Engineer: Which surface does this minibinder cover? The target is the probable endolytic peptidoglycan transglycosylase RlpA from the PVC group.

Target sequence: MFSHSQLYARVQPPVAEFPLQMKSIQFGKASWYSRFDPGINKHTANSEIFDDTKLTAAMWNVPFHQLVKVTNLDNGKSVIVRVNDRGPHKRFVRKGRVIDLSRQAFTQIASPRKGLINVQIELL

Starting binder, 85 residues: EELTEEERRLFRELIKLFRENGGDFRPVRRELREMAEEGELPRRVRRRFSRRFLEADDDEFADEFVAFSNEHSGDPEFLDYLRRR

Structure prediction before any mutation:
Amino acid sequence: MFSHSQLYARVQPPVAEFPLQMKSIQFGKASWYSRFDPGINKHTANSEIFDDTKLTAAMWNVPFHQLVKVTNLDNGKSVIVRVNDRGPHKRFVRKGRVIDLSRQAFTQIASPRKGLINVQIELL
Amino acid sequence: EELTEEERRLFRELIKLFRENGGDFRPVRRELREMAEEGELPRRVRRRFSRRFLEADDDEFADEFVAFSNEHSGDPEFLDYLRRR
Repeated sequence: MFSHSQLYARVQPPVAEFPLQMKSIQFGKASWYSRFDPGINKHTANSEIFDDTKLTAAMWNVPFHQLVKVTNLDNGKSVIVRVNDRGPHKRFVRKGRVIDLSRQAFTQIASPRKGLINVQIELL
Repeated sequence: EELTEEERRLFRELIKLFRENGGDFRPVRRELREMAEEGELPRRVRRRFSRRFLEADDDEFADEFVAFSNEHSGDPEFLDYLRRR
């Protein structure tokens, strides 16, 4: 009967302050990319062959191989991805883009037709 | 000639913009126009999508964008997707 969201609504836990230095949570926009996109590099920035059927992502300012949990804020679905590529073009970073997901990773949390979703990112 | 890393990243973003707008080239052209006005277009993109081209009608812009995509994509199915929109 009690969902996780209903529990939050009925019980306000003490405001447990999570130490900032123990986790990093970001909010922003996520999109996806495919090995078939025009101009795609066959290798990711860390020299792996880009395989958009794997759960990987492109993100700035995290080390390669960092695992991050990406949660679609509209539906609550999450996917864990490994960062193996440089992040989105800087113009779109300025517009709130924080991560690009492989097609496979994106489709686990959204329809590819959406193109762009609002997400929470937690570095694991 | 291969695209530079900057050109590849920009082109991927333009494809995403096209997708997020339901297969409409007008937001893509608007973004390119804004970048041109702000001096942010990489050289090859600036030459390919000159002011005359960015002021063309929607079909002419779409055809040029598809042509540019074809030169840098090996996937005929993706090109068909662009044209059907």

Analyst: The site spans loops, strands and helices, mixing aromatic rings and prolines with charged side chains. Every structure here is computed, and every effect comes from comparing predicted interfaces rather than from measurement.

Engineer: Is binding gained or reduced with the binder swaps E5→Q + R12→Y?

Analyst: Reduced, in the prediction. Both remove charges from helix 1. Neither the start nor this variant has a reliable placement on the target, so contacts can't explain it.

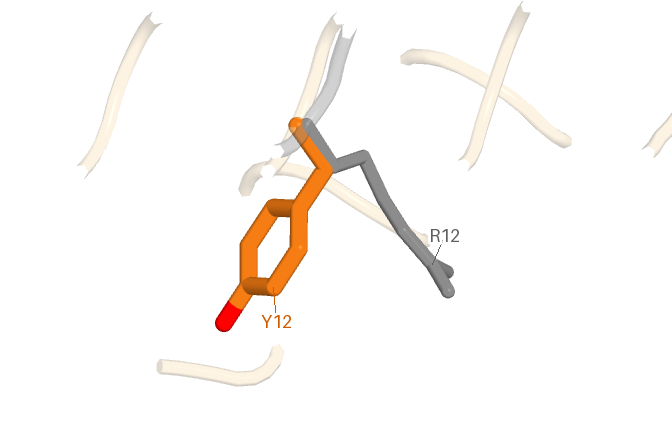
Binder swap R12→Y, with the old binder overlaid on the new pose, shows the old side chain gray and the new orange, while target residues, blue when drawn, are out of range. Only one of the repeated predictions is pictured each time, with dashes for its possible hydrogen bonds; the discussion ignores those that don't recur across predictions.

Engineer: How does M35→L + S69→G + S73→A alter the interaction?

Analyst: The predicted interaction is diminished. Helix 2 gets a branched side chain, while helix 4 and a loop lose hydroxyls. The placement stays uncertain, and so does the cause.

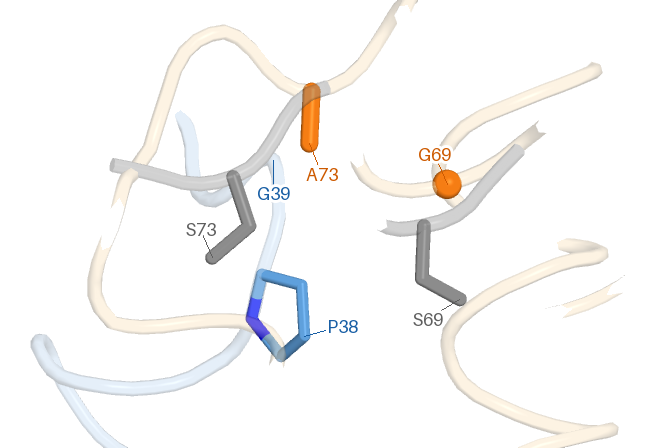
S73→A + S69→G beside target P38 and G39, with the old binder overlaid on the new pose.

Engineer: Would K16→L + F78→L hurt how this binder sticks?

Analyst: Yes, it's predicted to hurt. Leucine replaces a charge in helix 1 and a ring in helix 5, with no dependable contacts to interpret.

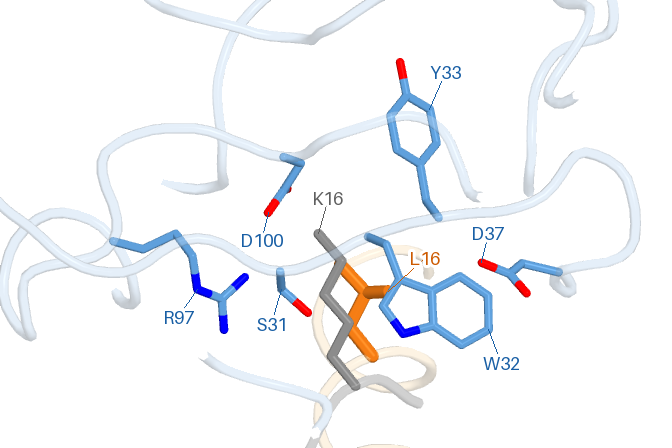
K16→L with target S31, W32, Y33, D37, R97 and D100.

Engineer: Is binding gained or reduced with M35→Y + F78→Q?

Analyst: Reduced, as modelled. Helix 2 gains a ring and helix 5 trades one for an amide, but the binder's position remains unresolved.

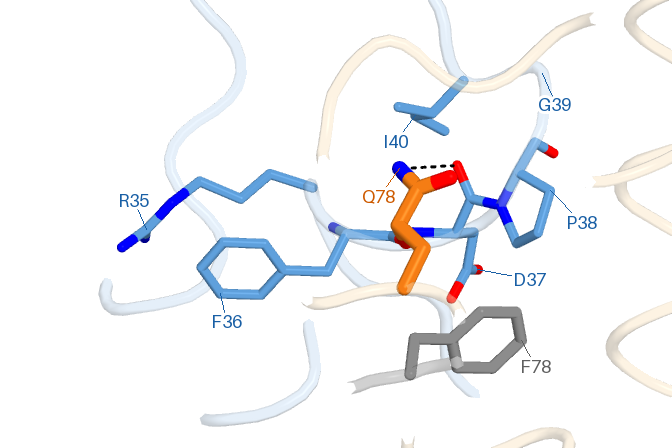
F78→Q with the target stretch from R35 to I40.

Engineer: State how R8→E + R9→E + E13→R alters the interaction.

Analyst: The computed interaction is diminished. Each swap reverses a charge on helix 1; without trustworthy contacts, I can't blame any one.

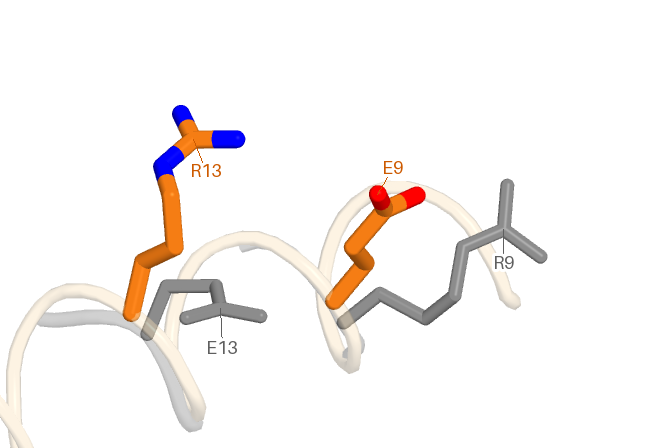
E13→R + R9→E, with the old binder overlaid on the new pose and no target residue nearby.

Engineer: Would E5→N + R8→H + E40→W hurt?

Analyst: Yes, weaker binding is expected. Helix 1 trades charges for largely neutral polar groups and a loop gains a bulky ring, without settling the pose.

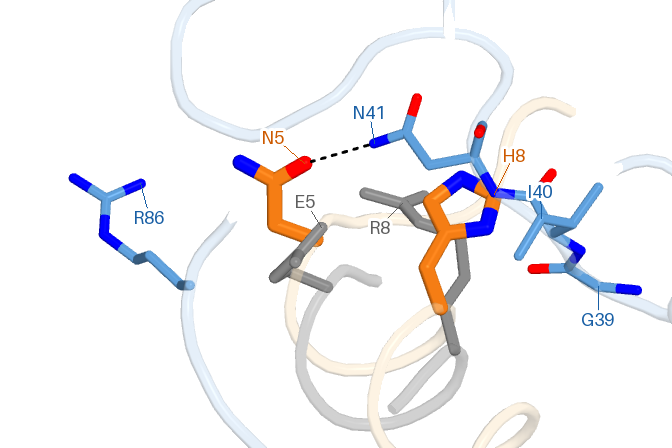
R8→H + E5→N with target G39, I40, N41 and R86.

Engineer: Is binding gained or reduced with R9→N + E31→P?

Analyst: Predicted binding is reduced. Helix 1 loses a charge, and proline, lacking a backbone hydrogen-bond donor, may disrupt helix 2, though no reliable pose supports that. The start remains the best design so far.

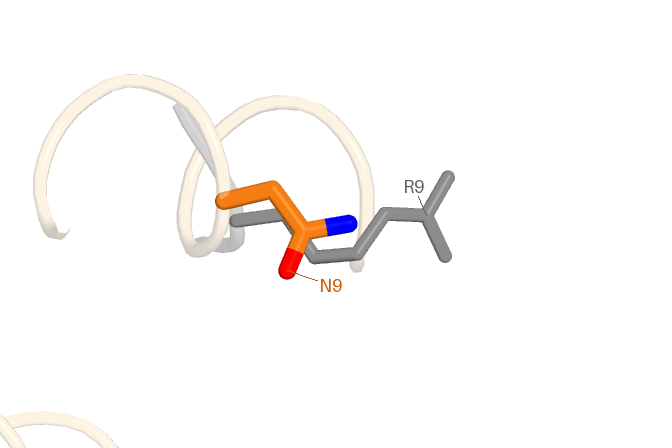
R9→N, with the old binder overlaid on the new pose and no target residue in range.

Engineer: How does L10→M + R12→Y + K16→R alter the interaction?

Analyst: It's predicted to diminish it. These helix 1 swaps leave the docking uncertain too. Both trials containing R12→Y fare worse, but neither isolates it.

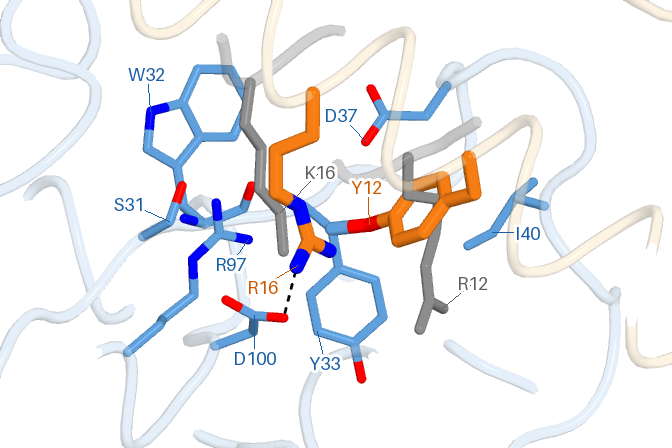
K16→R + R12→Y with target S31, W32, Y33, D37, I40, R97 and D100.

Engineer: Would E5→D + K16→S hurt?

Analyst: No, it's predicted to help, and both swaps carry forward. With these shorter helix 1 side chains, the binder takes a credible pose. Its D5 forms a salt bridge with target R86, and its S16 grazes target S31, R97 and G115. Serine may fit where lysine, leucine and arginine are too bulky, though either swap could be responsible.

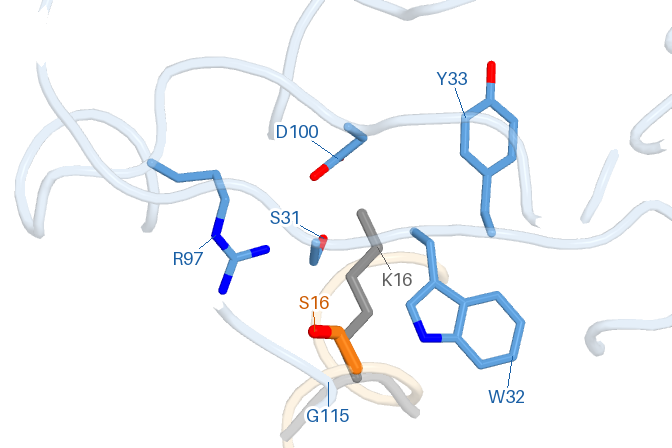
K16→S with target S31, W32, Y33, R97, D100 and G115.

Engineer: From that design, is binding gained or reduced with R12→V + S16→Y?

Analyst: Sharply reduced in the prediction, so both are dropped. Beforehand, binder R12 lies against target Y33 and D100, makes salt bridges with target D85 and D100, and hydrogen-bonds to the target backbone at R86 and G87. Afterward, no dependable pose remains. Valine lacks arginine's reach and charge, and tyrosine may crowd the serine's space.

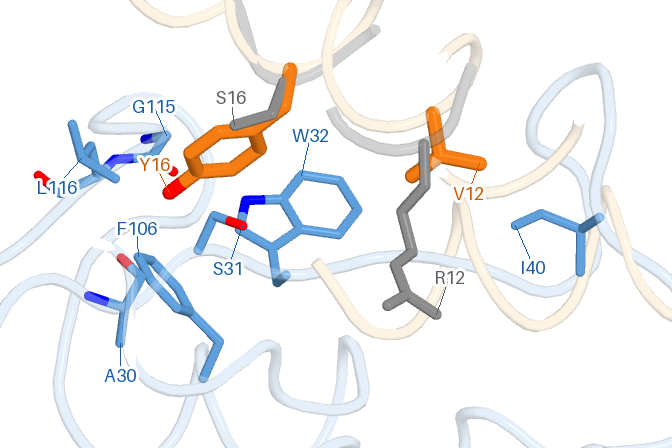
R12→V + S16→Y, overlaid on the earlier design's pose, with target A30, S31, W32, I40, F106, G115 and L116.

Engineer: State how E6→D + E13→S + S69→A alters the interaction.

Analyst: The modelled interaction is enhanced, and all three stay. In helix 1, binder E13 contacts target P88 and F92 and pairs with target R97, but sits near the target's negative D100. Serine keeps the F92 contact and hydrogen-bonds to the backbone of target H89, so relief from repulsion may outweigh the lost salt bridge.

Binder position 6 still brushes target H89, and position 69 in helix 4 still rests on target P38. Binder L14 and F78 gain contacts with target F92 and D37, respectively. No swap earns the credit alone.

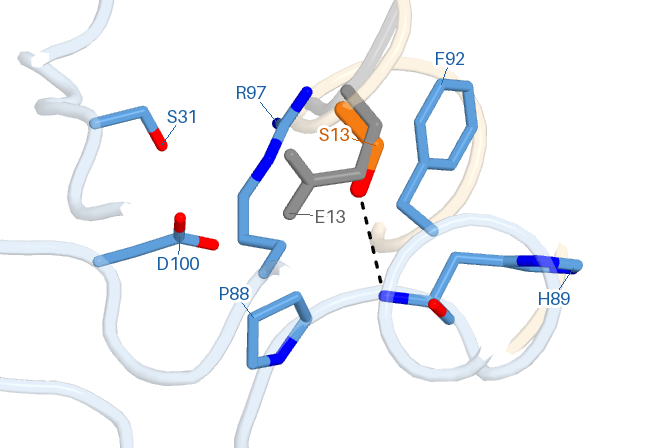
E13→S with target S31, P88, H89, F92, R97 and D100.

Engineer: Would F49→L + Y81→H hurt?

Analyst: No, the prediction shows little effect, and neither is kept. These positions, in helices 3 and 5, make no consistent target contact before or after. Binder E34 loses its salt bridge with target K95 at no evident cost.

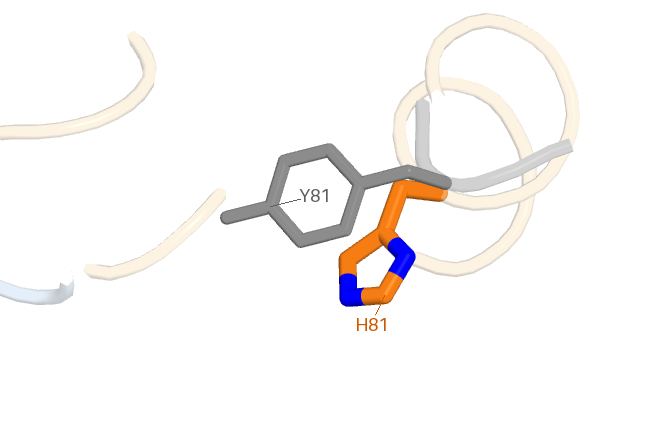
Y81→H, with no target residue close enough to draw.

Engineer: Is binding gained or reduced with F49→L + D59→E?

Analyst: Neither; predicted binding is about unchanged, so the best design so far stands. These conservative swaps in helices 3 and 4 sit at positions without lasting target contact. Elsewhere, binder R12 loses touch with target I40.

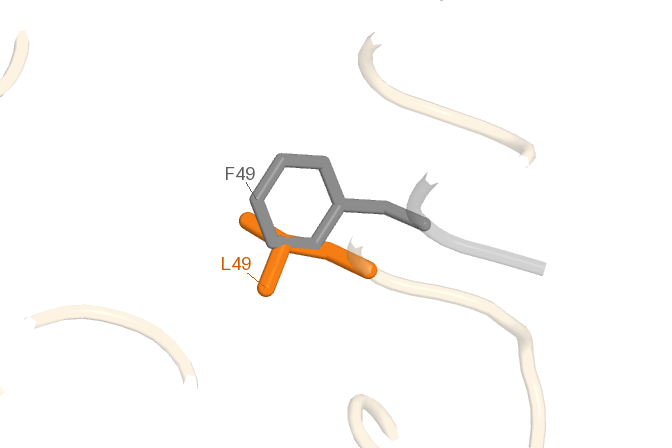
F49→L, with no target residue nearby.

Engineer: How does E77→N + Y81→H alter the interaction?

Analyst: The computed interaction is enhanced, and both carry forward. Binder loop position 77 sheds a charge but still has no stable target contact. In helix 5, H81 now rests against target F36, which tyrosine doesn't, while binder H72 loses a backbone hydrogen bond to target G39. Ring packing may help, but Y81→H gives neither that contact nor a gain alongside F49→L, so context seems to matter.

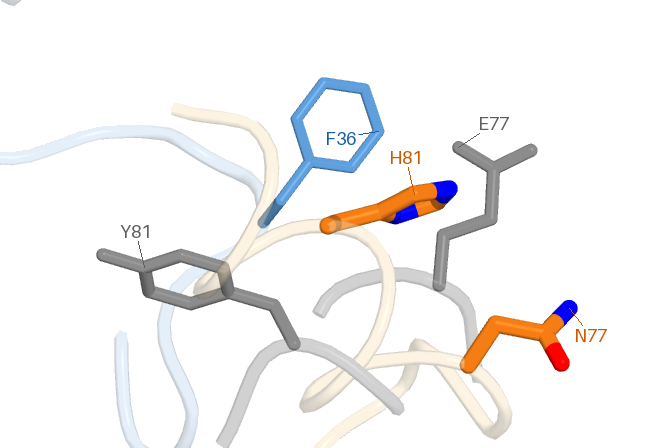
Y81→H + E77→N with target F36, the old binder overlaid on the new pose.

Engineer: Would R8→N + F11→D hurt?

Analyst: Yes, it's predicted to hurt badly, and both are discarded. In helix 1, binder R8 packs against and hydrogen-bonds to target N41, while binder F11 skims target P38 and G39. The variant has no reliable placement. Asparagine may be too short, and replacing a hydrophobic ring with aspartate may disturb the binder's own packing.

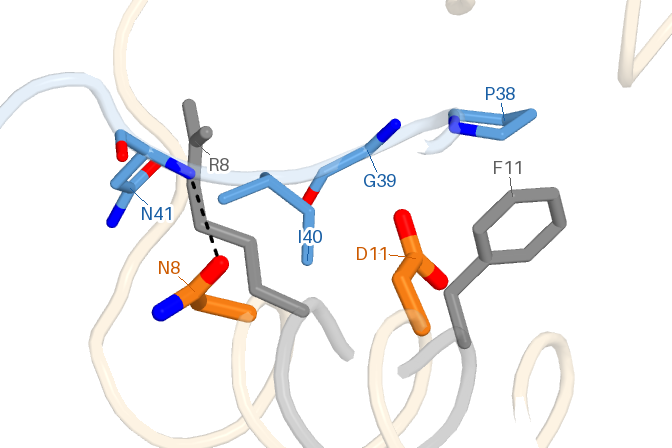
R8→N + F11→D with target P38, G39, I40 and N41.

Engineer: Is binding gained or reduced with F49→L + S50→E?

Analyst: Gained, as modelled, and both stay. Neither helix 3 position consistently touches the target, before or after. Binder V66 and N70 gain packing against target P38, while binder R8 loses its hydrogen bond to target N41 and binder R12 its contact with target I40. The effect looks indirect. The earlier neutral trials with F49→L point toward S50→E or the combination, without isolating either.

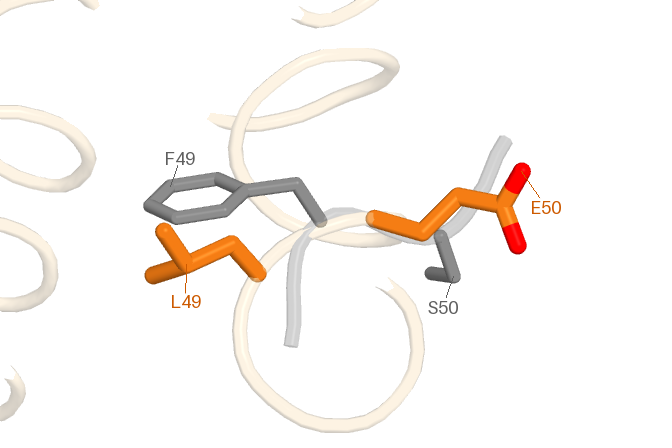
F49→L + S50→E, with no target residue in range.

Engineer: Which design is best overall?

Analyst: The one carrying E5→D + E6→D + E13→S + K16→S + F49→L + S50→E + S69→A + E77→N + Y81→H. Its predicted binding is far better than the start's, with a confidently modelled interface.

Final sequence: EELTDDERRLFRSLISLFRENGGDFRPVRRELREMAEEGELPRRVRRRLERRFLEADDDEFADEFVAFANEHSGDPNFLDHLRRR

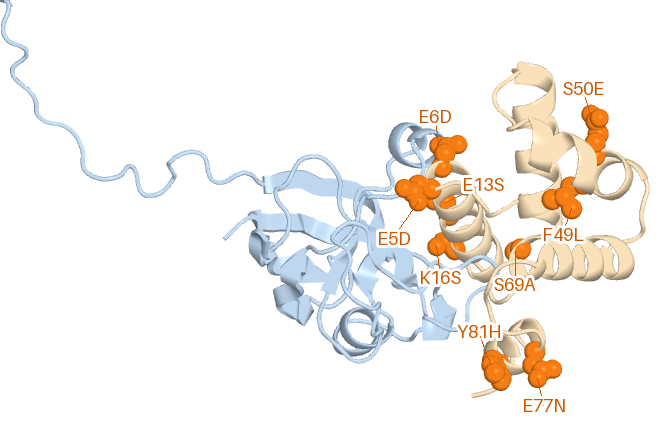
The whole final complex, with the target pale blue, the binder pale orange and side chains that differ from the start as orange spheres.

Engineer: What does this target want from a binder?

Analyst: The predictions favor an interface built around binder helix 1. Arginine at 12 reaches target D85 and D100, and arginine at 8 hydrogen-bonds to the target backbone at G39 and I40. Small polar side chains appear to suit binder 13 and 16, where serines bond to the target's H89 backbone and its S31 and R97, respectively. Hydrophobic binder L14 and L17 cover target F92.

On one flank, the binder's acidic E31, E34, E38 and E40 meet the target's basic patch of R91, R94 and K95. On the other, binder I15, V66, A69, N70 and F78 pack around target P38.

The predictions argue against stripping the arginines from binder 8 and 12, adding bulk at 16, or putting an acid at 11, and possibly at 13. Because the swaps come in groups, each of these preferences remains an inference.